The target, calpastatin from Pseudomonadota: MHDTYNLSRFVEAQRPVFSSVMDELRAGRKTSHWMWFIFPQLEGLGRSGMAARFAISGLAEARAYLQHAVLGPRLEACVTTVLQHHDMSARQIFGSPDDLKFRSCLTLFMTAQPESALYPQALDQFYSGEPDSRTLLLLEG

The starting design, a 68-residue minibinder: PPMSYEAEEEMRYLRRIREILEPIVERVFEMMYASGDWGKGLSYLEKLDNMQERIMERMEEIEEEEQQ

In silico complex, binder last:
Amino acid sequence: MHDTYNLSRFVEAQRPVFSSVMDELRAGRKTSHWMWFIFPQLEGLGRSGMAARFAISGLAEARAYLQHAVLGPRLEACVTTVLQHHDMSARQIFGSPDDLKFRSCLTLFMTAQPESALYPQALDQFYSGEPDSRTLLLLEG
Amino acid sequence: PPMSYEAEEEMRYLRRIREILEPIVERVFEMMYASGDWGKGLSYLEKLDNMQERIMERMEEIEEEEQQ
Repeated sequence: MHDTYNLSRFVEAQRPVFSSVMDELRAGRKTSHWMWFIFPQLEGLGRSGMAARFAISGLAEARAYLQHAVLGPRLEACVTTVLQHHDMSARQIFGSPDDLKFRSCLTLFMTAQPESALYPQALDQFYSGEPDSRTLLLLEG
Repeated sequence: PPMSYEAEEEMRYLRRIREILEPIVERVFEMMYASGDWGKGLSYLEKLDNMQERIMERMEEIEEEEQQ
């Protein structure tokens, strides 16, 4: 099977840590370093080598990510788990600046899968329904 | 408009550090994968990531300062 976008980079990075990621999200407190490949951002937002390695190139890659048999369900599980913390802010869960990366990720995947209620629900709960304008601007260019 | 001499010197230094950091990030990622110690490896990658972000921020600040 051809991996046009090299999505295996996400699968390989997630494999050794995903259970720890879920433990931290269930606890409502991110304590280890996995934001780049668990809640990826659109290309052009990050400025580092790790940000570049795990950047999503556009809506076609984002859709492929969601349709991936492993990655799609994992992202849904992560966001669903974060949503259980209705009495916490994104800043309390993720810290700064990872809370802004979460907003960016939600905005990207909301745009990629507009029929899903999941990503707008998370934006409503944590960001007053306001998507990340930087992500939207880059997607239009 | 051209940069001042001092701004140009700082930019040269920052570009060289950025060039040095790129292969270090790749090497740490390879070591992490080979050793299986993802906890320490990711912690060091985050530190390197923060350094790269700060270098880029400083380069942008210099460009903005020199255009004013």

The site combined helical target residues, including Ala13, Gly49, Met50, Arg53 and Phe54, with loop residues such as Pro16, His33, Trp36, Phe37, Arg47 and Ser48. The binder's helix 1 set Glu26 and Phe29 against the region around target Arg53, while helix 2 supplied the rest of the interface. All structures and outcomes here came from computation, not measurement.

In round 1, the S43A/E60D change helped predicted binding. Both positions lay in helix 2. Binder Ala43, like the serine, only grazed target His33, and the shorter Asp60 kept the salt bridge to target Arg47. Binder Val25 gained packing on target Gly49, but the contacts offered no clear explanation. Both mutations were carried forward.

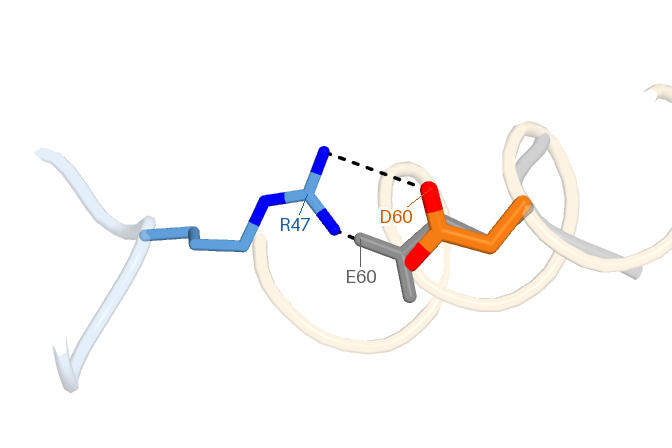
E60D beside target Arg47, with the old side chain gray, the new one orange and the target's residues blue. Here and below, any dashes link polar atoms that lie close in one sampled model; only those that persist from model to model count as bonds in the text.

In round 2, L42G made the modelled binder less sticky than the best design so far. Leu42, in helix 2, had rested against target His33 and Phe37, whereas glycine hardly reached His33. Binder Trp38 moved onto target Val17 and Phe37, apparently without making up for the missing hydrophobic side chain. Leucine stayed.

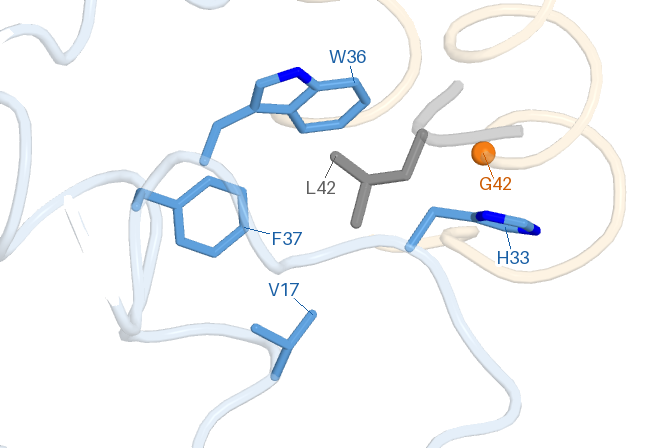
L42G with target Val17, His33, Trp36 and Phe37.

Round 3 tried E46M, and predicted binding deteriorated sharply. Glu46, in helix 2, had hydrogen-bonded to target His33 and packed against both it and Trp36. Methionine kept only the His33 packing, so losing the hydrogen bond, the Trp36 contact or both may have been costly. The mutation was dropped.

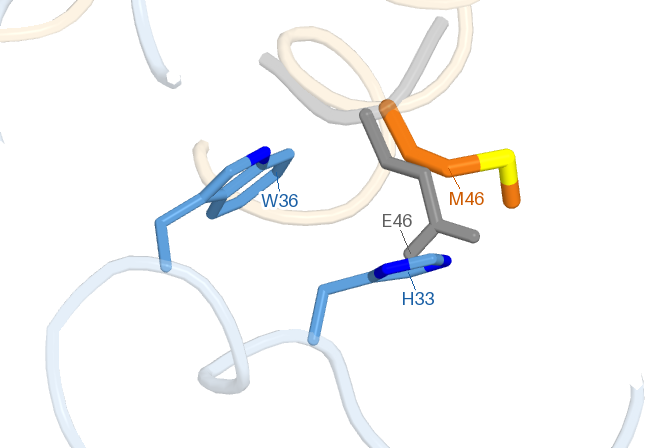
E46M with target His33 and Trp36.

For the W38Y/E46Y variant of round 4, binding was predicted to improve. In helix 2, Tyr38 retained the tryptophan's contact with target Pro16 but not Ala13. Binder Tyr46 lay against target His33 and Trp36 without glutamate's hydrogen bond, suggesting that aromatic packing could serve instead. Neither mutation could be credited alone, and both were kept.

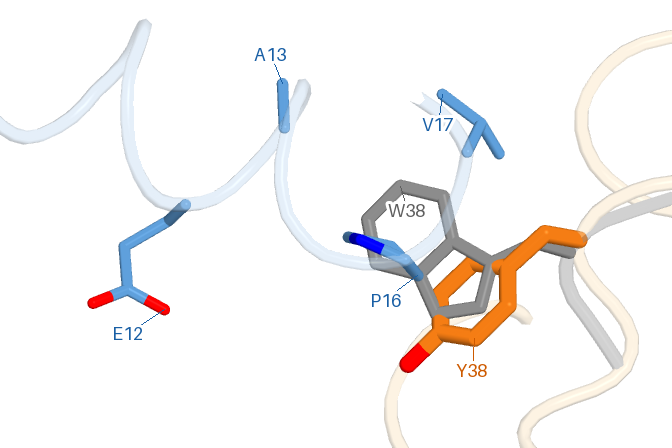
W38Y with target Glu12, Ala13, Pro16 and Val17.

In round 5's V25K/Y46W variant, the computed bond with the target was far weaker than in the best design so far. Val25, in helix 1, had brushed target Met50, and binder Tyr46 had covered target His33 and Trp36. The variant could not be placed reliably, so either the new charge or the larger ring might have been responsible. Both were discarded.

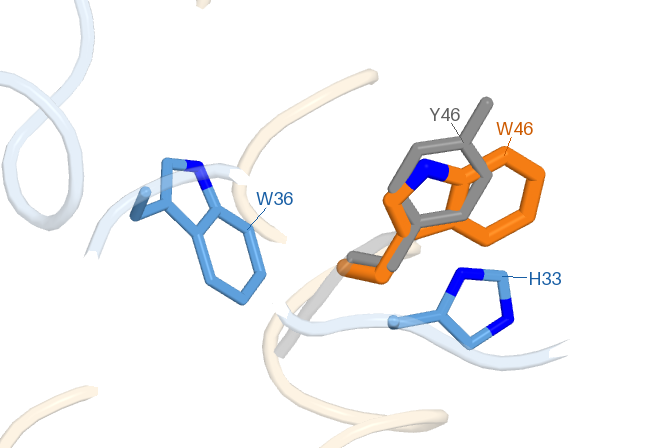
Y46W with target His33 and Trp36.

In round 6, the Y38I/D49H change was roughly neutral for predicted binding. Binder Ile38 touched target Val17 as well as Pro16. In helix 2, His49 preserved the aspartate's packing on target Trp36 and Ser48 and its hydrogen bond to Ser48, but lost the one to Trp36. A gain and a loss may have cancelled. Neither mutation was adopted.

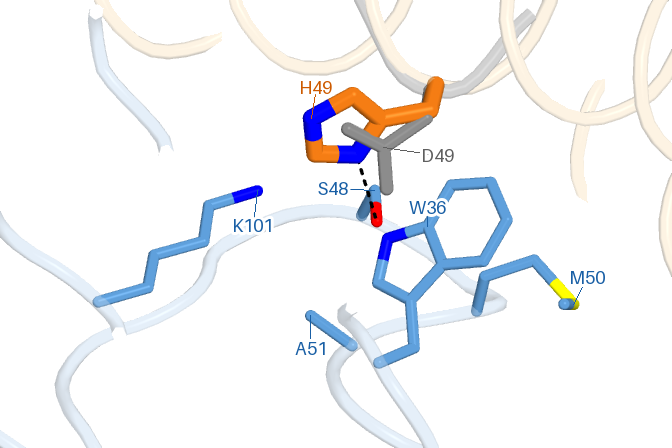
D49H with target Trp36, Ser48, Met50, Ala51 and Lys101.

In round 7, A43S left the modelled binder about as sticky as before. Either side chain only skimmed target His33, so the hydroxyl seemed unimportant, hinting that E60D had mattered more in round 1. Alanine remained.

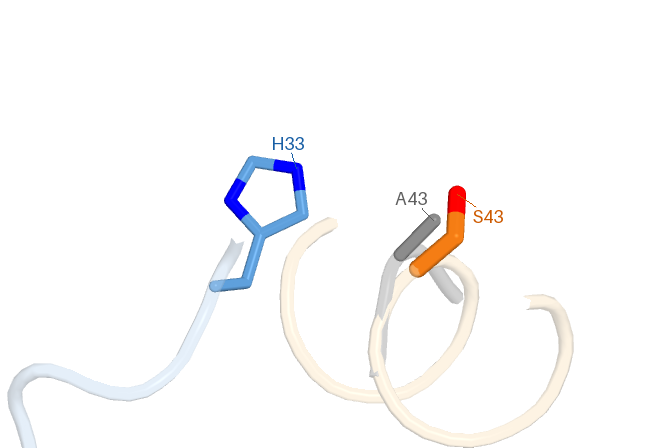
A43S with target His33.

Round 8 introduced L42F/L45V in helix 2; relative to the best design so far, predicted binding deteriorated greatly. Binder Phe42 held target Phe37 but lost His33, while Val45 added target Trp36 to the leucine's Met50 contact. Further along, binder Glu53 lost its hydrogen bonds to the backbone of target Arg47 and Ser48. The altered shapes perhaps seated the helix less well, and both leucines were retained.

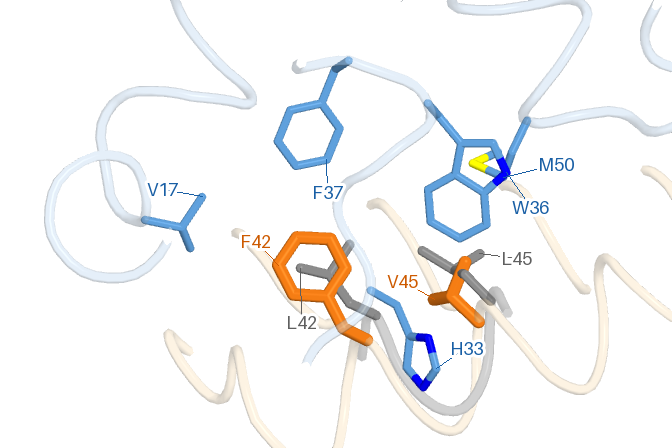
L42F/L45V with target Val17, His33, Trp36, Phe37 and Met50.

For round 9's D49N/Q52D variant, binding was expected to deteriorate severely. Binder Asn49 still hydrogen-bonded to target Ser48 but no longer to Trp36, and its packing moved from Ser48 to Met50. One turn along, Asp52 reproduced glutamine's contacts with target Ser48 and Gly49. Binder Glu53 again lost its hydrogen bonds to the target backbone. Relocating the negative charge may have upset this polar network, and the pair was rejected.

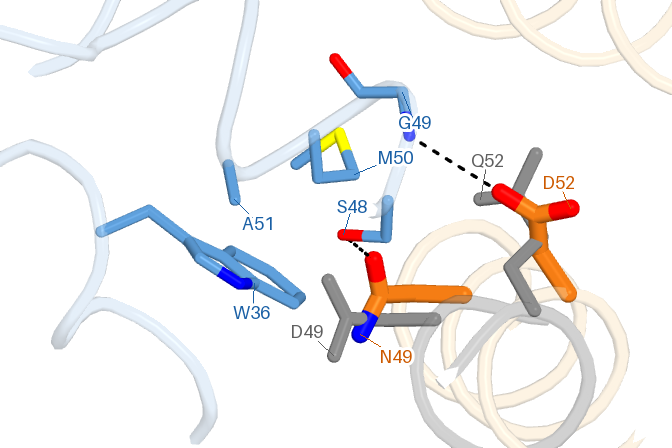
D49N/Q52D with target Trp36, Ser48, Gly49, Met50 and Ala51.

In the R18Y variant of round 10, the predicted bond with the target was stronger than in the best design so far. Arg18, in helix 1, had made no lasting contact, whereas tyrosine hydrogen-bonded to the backbone of target Arg47. That bond plausibly helped, as might the removal of a positive charge near an arginine. R18Y was carried forward.

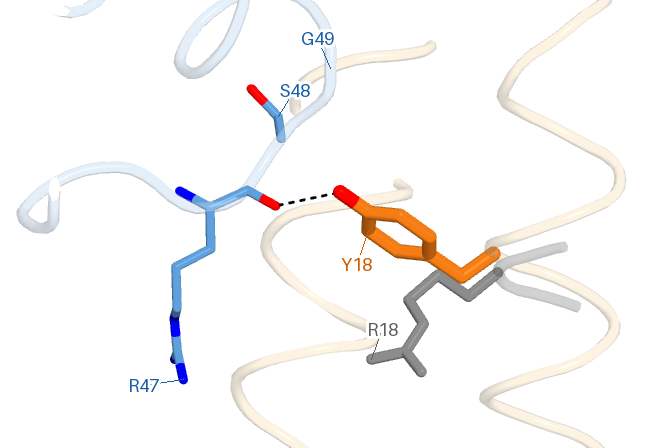
R18Y with target Arg47, Ser48 and Gly49.

In round 11, the E22D/L42G change hurt predicted binding badly. In helix 1, Asp22 reached target Ser48 and the Gly49 backbone, where glutamate had found no stable partner. However, binder Gly42 let go of target His33 and Phe37, and the binder shifted, parting its Leu45 from target Met50 and its Tyr46 from target Trp36. The new polar contacts apparently could not replace that packing. Neither mutation was kept.

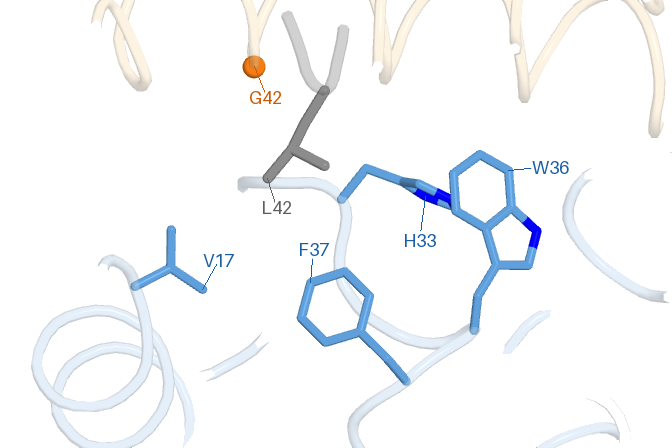
L42G with target Val17, His33, Trp36 and Phe37.

In round 12, E22D alone rendered the modelled binder scarcely more or less sticky. Binder Asp22 merely brushed target Gly49, and binder Asp49 lost its packing on target Ser48 at no evident cost. E22D by itself thus did not explain round 11. Glutamate stayed.

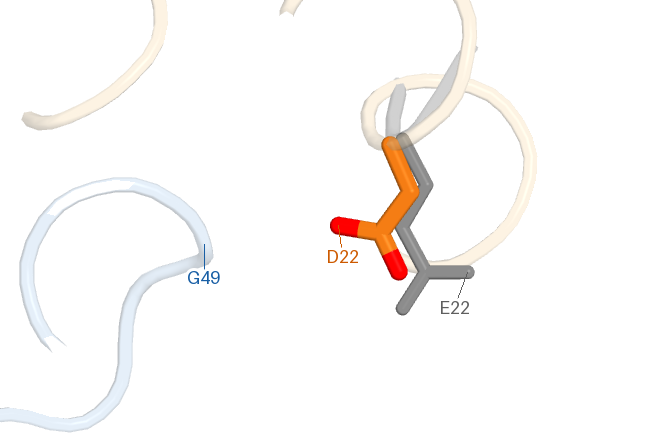
E22D with target Gly49.

Round 13 applied L42G alone, and predicted binding deteriorated. Packing on target His33 and Phe37 again gave way to a faint touch on His33. New hydrogen bonds, from binder Tyr33 to target Glu12 and from binder Asp49 to the target Met50 backbone, seemingly failed to compensate. The loss was smaller than in round 11, suggesting that E22D had aggravated it there. Leucine was retained.

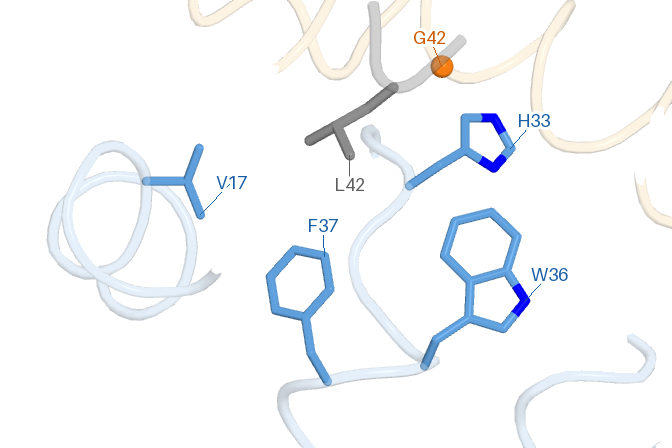
L42G with target Val17, His33, Trp36 and Phe37.

For the L42Q variant of round 14, computed binding deteriorated steeply. Glutamine lay against target Ser32 and His33 and hydrogen-bonded to the His33 backbone, but abandoned Phe37. The binder moved, separating its Leu45 from target Met50 and breaking both Tyr46's packing and Asp49's hydrogen bond with target Trp36. A polar amide probably suited this aromatic patch poorly, and it was discarded.

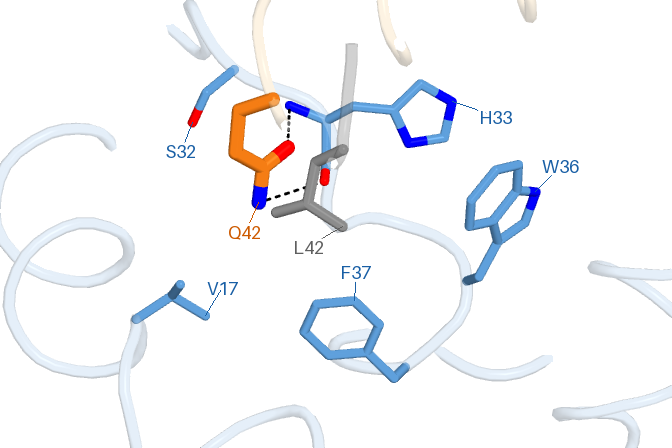
L42Q with target Val17, Ser32, His33, Trp36 and Phe37.

In round 15's A34E/M59I variant, the predicted bond was about as strong as in the best design so far. Neither position 34 in helix 1 nor position 59 in helix 2 engaged the target consistently, before or after, which likely explained the indifference. The mutations were not adopted.

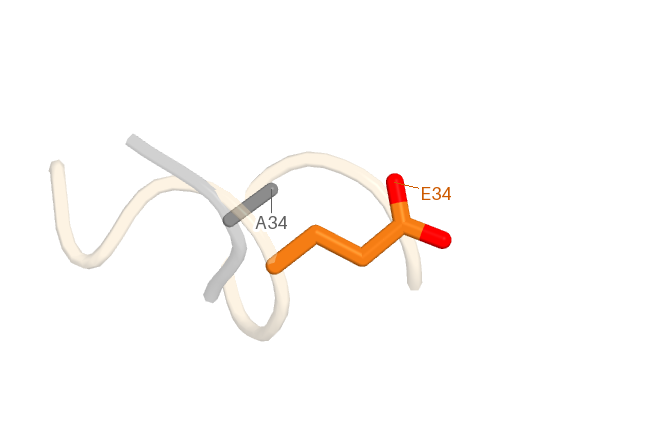
A34E, with no target residue near enough to draw.

In round 16, the Y46I change greatly hurt predicted binding. Isoleucine kept target His33 but lost Trp36, as methionine had, and binder Leu42 came away from target Phe37. Since glutamate and tyrosine had both reached Trp36, spanning His33 and Trp36 appeared to be this position's job. Tyrosine stayed.

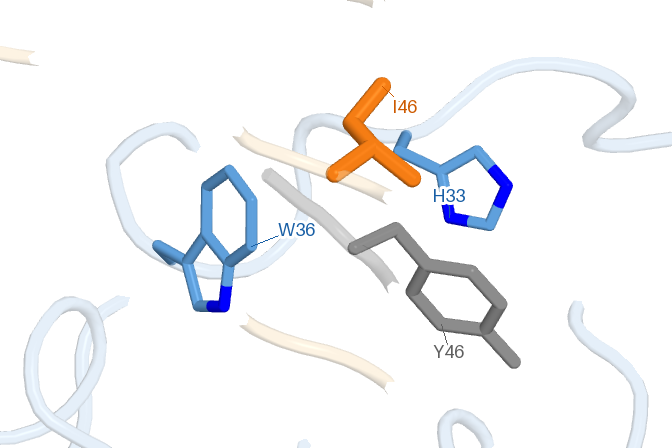
Y46I with target His33 and Trp36.

The best design overall came from round 10 and carried R18Y/W38Y/S43A/E46Y/E60D. It was predicted to bind far better than the start, with a confidently modelled interface.

Its sequence: PPMSYEAEEEMRYLRRIYEILEPIVERVFEMMYASGDYGKGLAYLYKLDNMQERIMERMDEIEEEEQQ

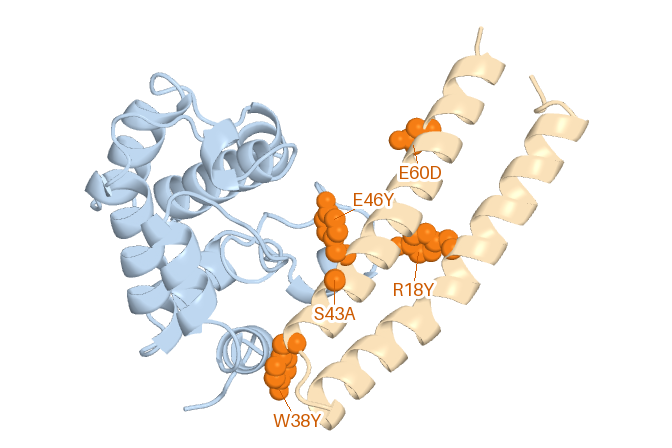
The whole final complex, with the target pale blue, the binder pale orange and the side chains that differ from the start as orange spheres.

The predictions favored a binder whose helix 2 fitted closely against the target's aromatic loop residues. That meant leucine at 42 for target His33 and Phe37, and a residue at 46, such as tyrosine, that spanned target His33 and Trp36. Beside them, binder Leu45 met target Met50, and the seemingly more tolerant position 38 offered a ring or aliphatic group to target Pro16 and Val17. In helix 1, Phe29 covered target Met50, Arg53 and Phe54, and Glu26 paired with target Arg53, though neither was varied.

Around target Arg47 to Gly49, the favored partners were mostly polar: binder Tyr18, Gln52 and Glu53 for the backbone, Asp49 linking target Ser48 and Trp36, and an acid at 60 for the charge of target Arg47. The predictions argued against glycine or glutamine at 42 and methionine or isoleucine at 46, and against V25K/Y46W, L42F/L45V and D49N/Q52D as pairs. New hydrogen bonds were no substitute in these models for the central packing.